# Designing a nanobody against an acyl carrier protein

The target is an acyl carrier protein from Steroidobacteraceae: MNTPTIEQQILNAFLQVAPDVDPAKLKPEIPFRDQFDFDSMDTLNFAIGLHQQFGIDVPETQYRELASLAKTAAFVRSALQQDGKRSTGPAAT

The starting nanobody, numbered sequentially along its chain, is: QVQLQESGGGLVQAGGSLRLSCAVSGITVSDAVMYWYRQAPGKQRELVAIIFDNGLILYADSAKGRFTISRDNTKNTVYLQMDNLKPEDTAVYYCNAAGYIGEYWGQGTQVTVSS

Backbone model:
């Protein structure tokens, strides 16, 4: 019905990579790797998921910006503003 | 057109409690992700708590067990209940709404916790 927020879309992309995580136990400011078994392949897949969801490229030099939910939200929002996109719009069909 | 106004800050002794309010106009709080942040002098702004548009609630470690975020959709208001306050909780507290297109910030409310 309503378009999901950027934060909800990021959480959904994270859960595609880490489906066993209970979202209610996620600590938004703490790195994923410090909360879960979240390795470099998971980070790559998460970056791919963000590209698919938002149309943004995340170069490997910036993977540190995806380390936590809070950092990812800031990165994505900043990236979308720089590109002039409003990609929290409709879900892909 | 979107406005957020924090209130409820003040001076309180360590161990005490405060309830912050964020009155929102121009956007429906249940359609946004609502945040509380805080910033102490000379420090970076840090996340305290999130309530998602779908109602999921997340806390920063510093807040967990002591602070409670909530919202009242009929008053279009978000709250932060702060219990067992410590001097390190002294900061300006900001509410923030992350909407579909952009972000909106309040002016902040000062919380000062004396030892």
């Amino acid at each position: 019905m309503n378009t999901p927020t950027i934060e909800q879309q990021i959480l959904n992309a994270f859960l595609q990579v880490a489906p066993d995580v209970d979202p209610a136990k996620l600590k938004p400011e703490i790195p994923f790797r410090d909360q879960f078994d979240f390795d470099s392949m998971d980070t790559l897949n998460f970056a791919i998921g963000l590209h698919q969801q938002f149309g943004i490229d995340v170069p490997e030099t910036q993977y540190r910006e995806l380390a936590s939910l809070a950092k990812t939200a800031a990165f994505v929002r900043s990236a979308l503003q720089q590109d002039g996109k409003r990609s929290t719009g409709p879900a892909a069909t | 057109q979107v406005q957020l106004q924090e209130s409820g800050g003040g001076l309180v002794q360590a161990g005490g409690s405060l309830r912050l309010s964020c009155a929102v106009s121009g956007i429906t709080v249940s359609d946004a992700v609502m945040y509380w942040y805080r910033q102490a002098p000379g420090k970076q702004r840090e996340l305290v708590a999130i309530i998602f548009d779908n109602g999921l609630i997340l806390y920063a470690d510093s807040a967990k067990g002591r602070f409670t975020i909530s919202r009242d959709n009929t008053k279009n208001t978000v709250y932060l209940q702060m219990d067992n306050l410590k001097p390190e909780d002294t900061a300006v507290y900001y509410c923030n709404a992350a909407g579909y297109i952009g972000e909106y910030w309040g002016q902040g409310t000062q919380v000062t916790v004396s030892s």

All structures and outcomes here are a model's predictions: plausible, but never measured.

## 1. V33->T and I101->N

These edits put polar residues into the nanobody's CDR1 and CDR3. The starting design cannot be placed reliably on the target, so the old residues have no known partners.

The variant is predicted to bind more tightly and becomes the incumbent. T33 hydrogen-bonds to target T5 and rests against E7, while N101 makes no lasting contact. The new hydroxyl may anchor CDR1, though the edits' effects cannot be separated.

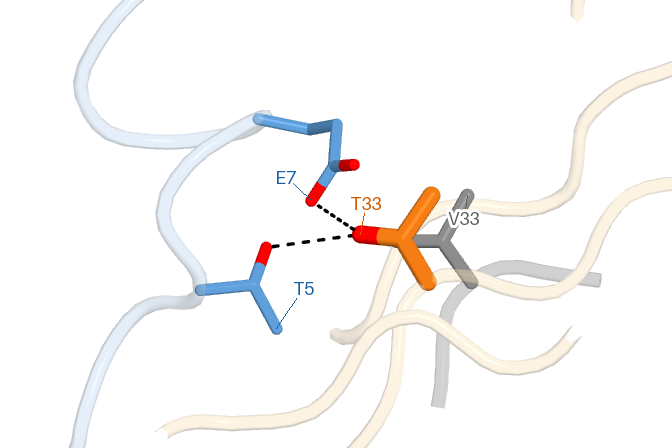
V33->T beside target T5 and E7, with the old side chain gray, the new one orange and target residues blue. Each close-up shows one of several predicted models, with close polar atoms joined by dashes; the text goes by what most predictions agree on, which may be fewer bonds.

## 2. G99->D

G99, in CDR3, hydrogen-bonds through its backbone to target R77.

With aspartate, the nanobody is predicted to bind far more weakly and has no clear placement. This version of the loop may need glycine's flexibility or small size.

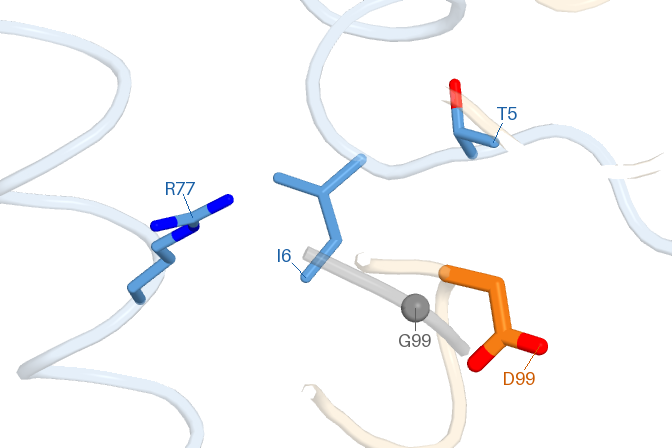
G99->D with target T5, I6 and R77.

## 3. L56->Y and L58->F

Both CDR2 leucines become aromatic. L56 lies against target P23 and A24, and L58 against A24, L26 and P28.

Predicted binding is much weaker, with no dependable arrangement of the complex. Rigid rings may crowd this hydrophobic patch, but either edit could be responsible.

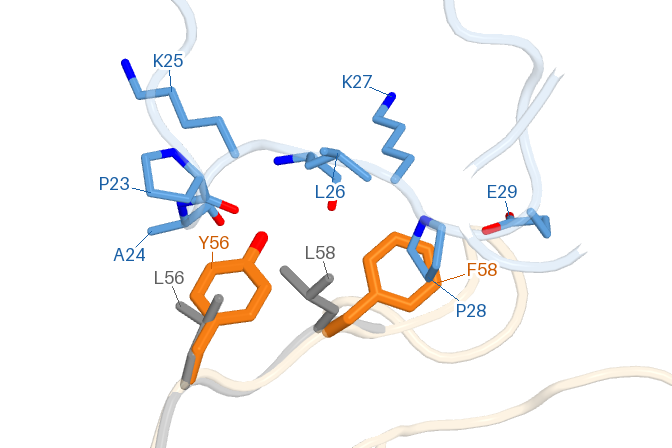
L56->Y and L58->F overlaid on the earlier pose, with target P23 through E29.

## 4. G102->Y

G102, in CDR3, only grazes target R77.

The variant is predicted to bind much more weakly, and its position becomes uncertain. So light a contact explains little, though the loop may be unable to accommodate a bulky ring.

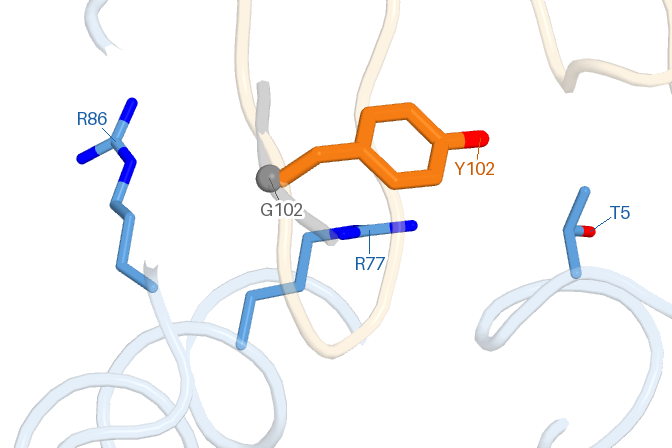
G102->Y overlaid on the earlier pose, with target T5, R77 and R86.

## 5. L58->W

The largest side chain replaces the CDR2 leucine that meets target A24, L26 and P28.

Predicted affinity drops sharply, and no convincing complex forms. Tryptophan is hydrophobic too, so size or shape is the likely problem.

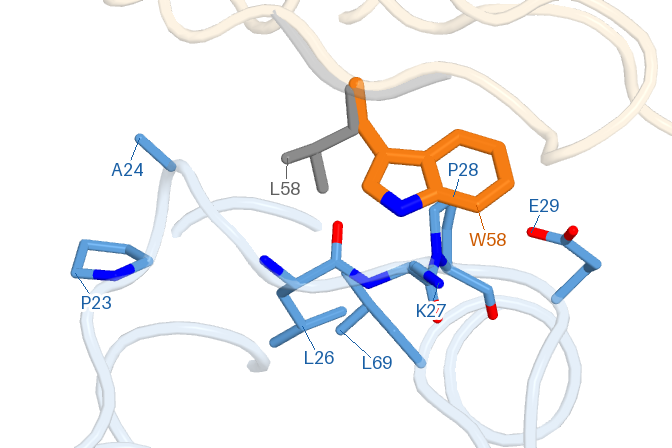
L58->W overlaid on the earlier pose, near target A24, L26 and P28.

## 6. G102->D

The CDR3 glycine that brushes target R77 takes a short acidic side chain.

This variant is predicted to bind more tightly and is the new incumbent. D102 hydrogen-bonds to R77 through its backbone. A negative charge may suit the arginine's surroundings, although no salt bridge appears, and aspartate needs less room than tyrosine.

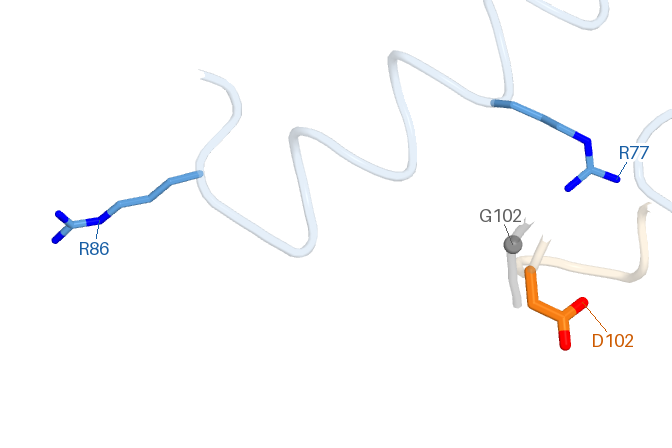
G102->D with target R77 and R86.

## 7. N101->I

This edit restores CDR3's original isoleucine. N101 has only faint contact with target I6, R77 and L80.

Tighter predicted binding makes this the incumbent. I101 nestles against target L80 and Q81, and its backbone hydrogen-bonds to R77 and Q81. The nanobody's Y100 gains contact with L80 and a backbone bond to R77, while T33 gains a hydrogen bond to E7. D102's bond to R77 and T33's packing against T5 are lost.

A hydrophobic side chain probably seats the loop better on this target helix. The reversal also suggests that T33 drove the first variant's gain.

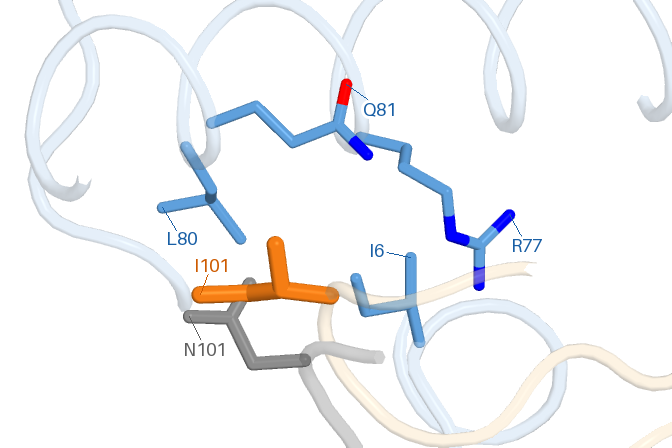
N101->I with target I6, R77, L80 and Q81.

## 8. T33->L

T33, in CDR1, now hydrogen-bonds to target T5 and E7 and sits against E7.

Leucine is predicted to bind far more weakly, without a settled position. Like the starting valine, it lacks a hydroxyl, which points to a need for hydrogen bonding here.

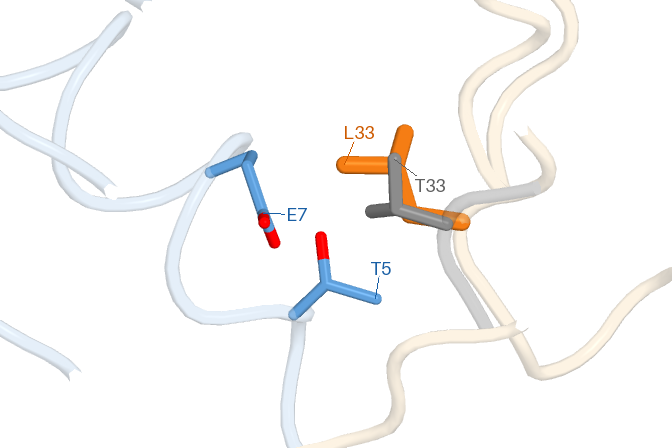
T33->L with target T5 and E7.

## 9. D31->N

D31, in CDR1, hydrogen-bonds to target N2.

Predicted binding is essentially unchanged, so the incumbent stays. Asparagine keeps the bond, suggesting that the charge is dispensable.

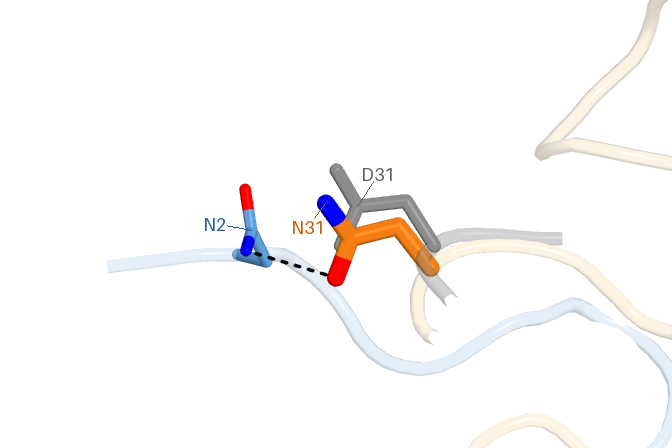
D31->N with target N2.

## 10. E103->P

E103, in CDR3, lies against target R77 and forms a salt bridge with it.

The variant is predicted to bind much more weakly and cannot be placed with confidence. Proline removes the charge and constrains the backbone, and either could unsettle the loop.

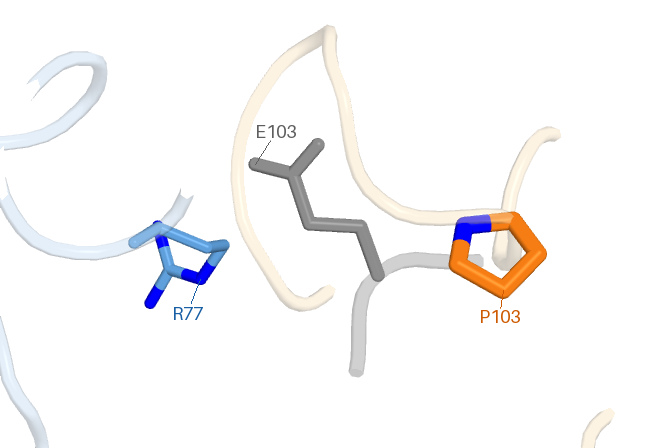
E103->P overlaid on the earlier pose, with target R77.

## 11. Y100->M

Y100, in CDR3, touches target I6, F54 and L80, and its backbone bonds to R77.

Methionine brings a large fall in predicted affinity and leaves no clear binding mode. A flexible hydrophobic chain apparently cannot stand in for the ring, though the contacts do not show why.

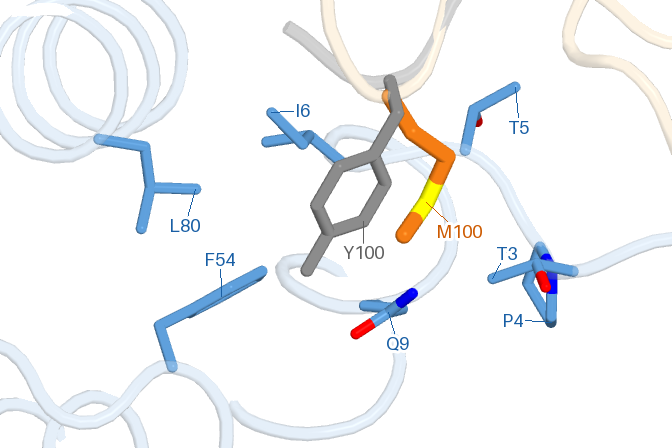
Y100->M overlaid on the earlier pose, near target I6, F54 and L80.

## 12. N54->T

The nanobody's N54, in CDR2, hydrogen-bonds to target Q8.

The variant is predicted to bind about as tightly and is not kept. T54 preserves the bond and also leans against Q8, while framework A60 reaches target E29. Either small polar residue seems adequate.

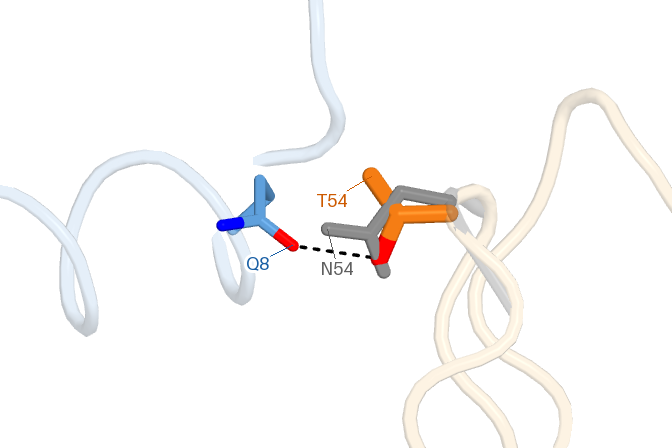
N54->T with target Q8.

## 13. Y100->F and I101->K

In CDR3, Y100 loses its hydroxyl and I101 becomes positively charged. Y100 contacts target I6, F54 and L80, I101 contacts L80 and Q81, and both backbones bond to R77, with I101's also reaching Q81.

Much weaker binding is predicted, with no reliable placement. Lysine may be a poor match for hydrophobic L80 and positive R77, but phenylalanine could share the blame.

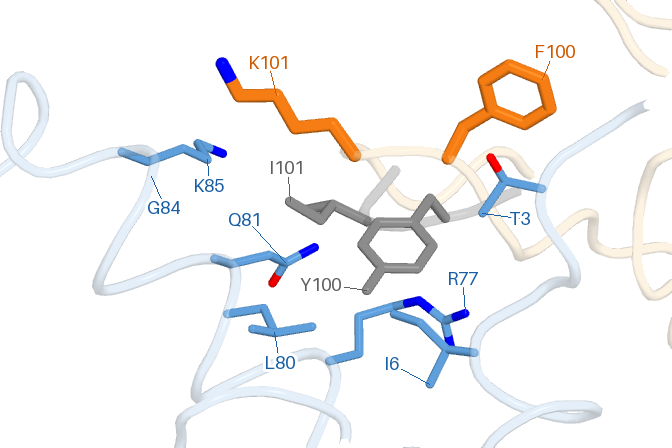
Y100->F and I101->K overlaid on the earlier pose, near target I6, R77, L80 and Q81.

## 14. Y100->G

This edit removes the CDR3 side chain that touches target I6, F54 and L80.

The nanobody is predicted to bind more tightly, and this variant becomes the incumbent. G100 keeps the backbone bond to R77, and neighboring G99 gains backbone hydrogen bonds to target E7 and to I6's main chain. Lost are D31's bond to N2, I101's bond to R77 and E103's salt bridge.

Glycine probably lets the loop's backbone settle closer to the target, which methionine would not allow.

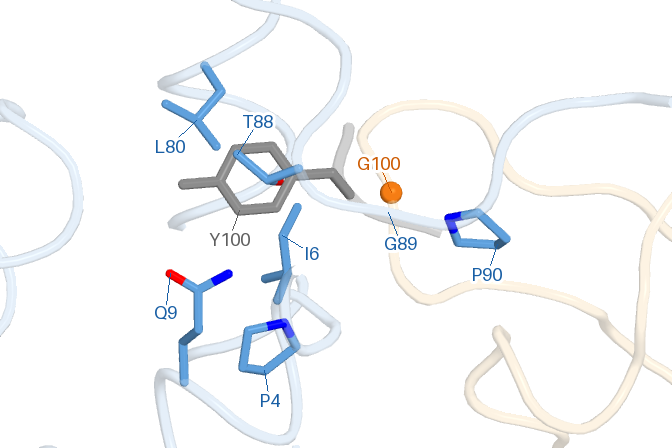
Y100->G near target P4, I6, Q9 and L80.

## 15. Y35->V

Y35, in CDR1, presses against target E7 and hydrogen-bonds to it.

Valine is predicted to bind far more weakly. It makes no persistent contact, presumably being too short to reach E7 and having no hydroxyl to offer.

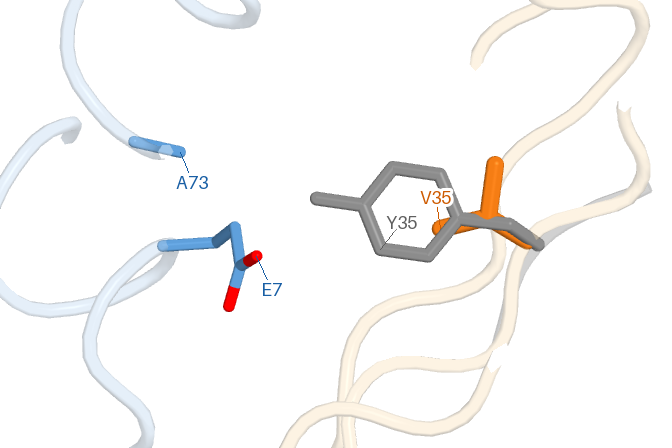
Y35->V with target E7 and A73.

## 16. G100->W and E103->S

Both CDR3 residues meet target R77, G100 through a backbone bond and E103 through packing.

Together, the edits are predicted to weaken binding greatly, leaving the complex ill-defined. Tryptophan may block the loop's close approach, and serine may give up contact with R77. Neither is tested alone.

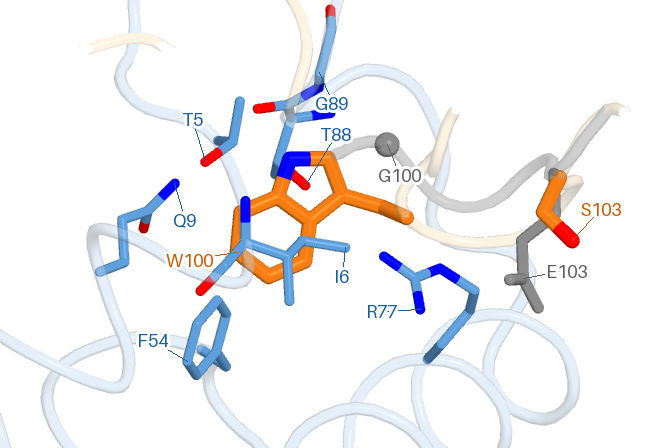
G100->W and E103->S overlaid on the earlier pose, near target I6, F54 and R77.

## 17. L58->Y

Tyrosine replaces the CDR2 leucine lying against target A24, L26 and P28.

The variant is predicted to bind much more weakly and finds no stable placement. This matches the tryptophan result, suggesting that the patch suits a compact aliphatic group better than a ring.

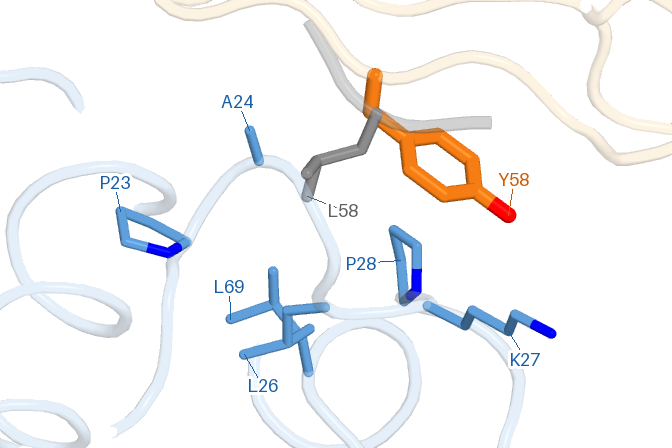
L58->Y overlaid on the earlier pose, near target A24, L26 and P28.

## 18. I101->T

I101, in CDR3, rests on target L80 and Q81, with a backbone bond to Q81.

Threonine is predicted to bind more weakly, so isoleucine stays. T101 keeps the L80 contact and the backbone bond but no longer packs against Q81. The nanobody's G99 loses its bonds to I6 and E7, although D31 regains N2. As with asparagine, a more polar residue seems to hold the loop less well.

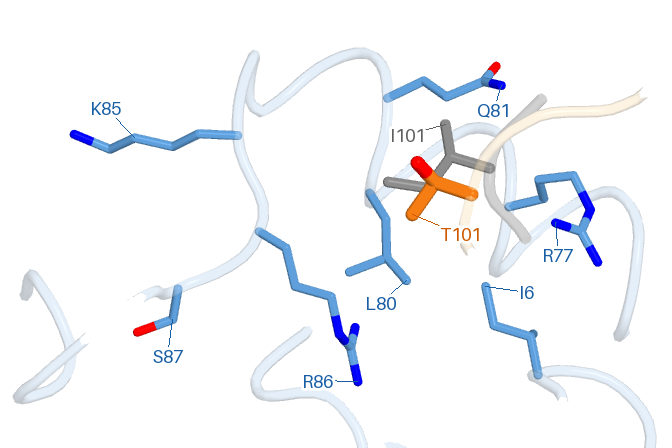
I101->T near target R77, L80 and Q81.

## 19. G99->D

This edit returns in a changed CDR3, where G99's backbone bonds to target I6 and E7.

Predicted binding stays about the same, and the incumbent stands. D99 has no consistent target contact, so the contacts do not explain this tolerance. The same edit was very damaging in variant 2, and the neighboring G100 may now give the loop room to adjust.

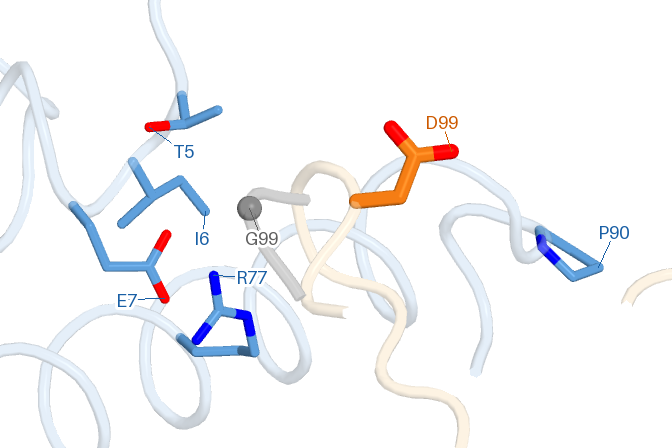
G99->D near target I6, E7 and R77.

## What this target wants from a binder

The best design is variant 14, which carries V33->T, Y100->G and G102->D and is predicted to bind far more tightly than the start: QVQLQESGGGLVQAGGSLRLSCAVSGITVSDATMYWYRQAPGKQRELVAIIFDNGLILYADSAKGRFTISRDNTKNTVYLQMDNLKPEDTAVYYCNAAGGIDEYWGQGTQVTVSS

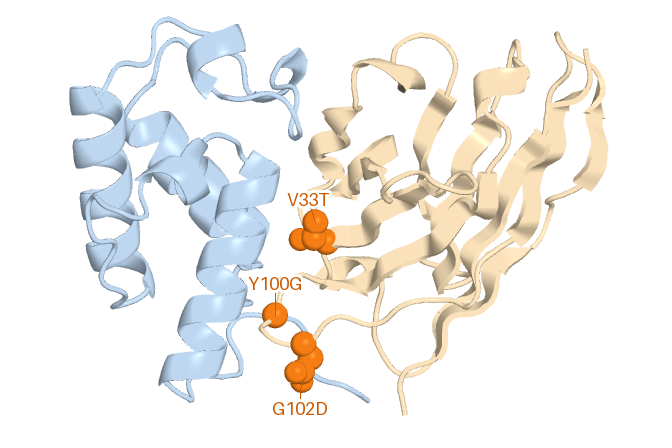
The final complex, with the target pale blue, the nanobody pale orange and the side chains that differ from the start as orange spheres.

Around target T5 and E7, the predictions favor hydroxyl-bearing residues: the nanobody's T33 and Y35. Its D53 also bonds to T5, and F52 covers target E7, Q8 and L11, though neither was varied. Binder position 54 accepts asparagine or threonine opposite Q8.

On the target's P23 to P28 stretch, the predictions favor compact hydrophobic side chains, most clearly L58, with L56 alongside. The nanobody's L47 and I50 also touch P28, and its D61 forms a salt bridge with K27 while sitting near the like-charged E29.

Against target I6, R77, L80 and Q81, they favor a CDR3 that bonds through its backbone, with glycine at 100 and hydrophobic isoleucine at 101. Aspartate is preferred at 102, despite making no final contact, and E103 lies against R77.

The predictions argue against aromatics at binder positions 58 and 102, nonpolar replacements at 33 and 35, polar residues at 101 and proline at 103. They also show that an edit's effect depends on the surrounding loop, and that a well-contacted side chain such as Y100 can be worth removing.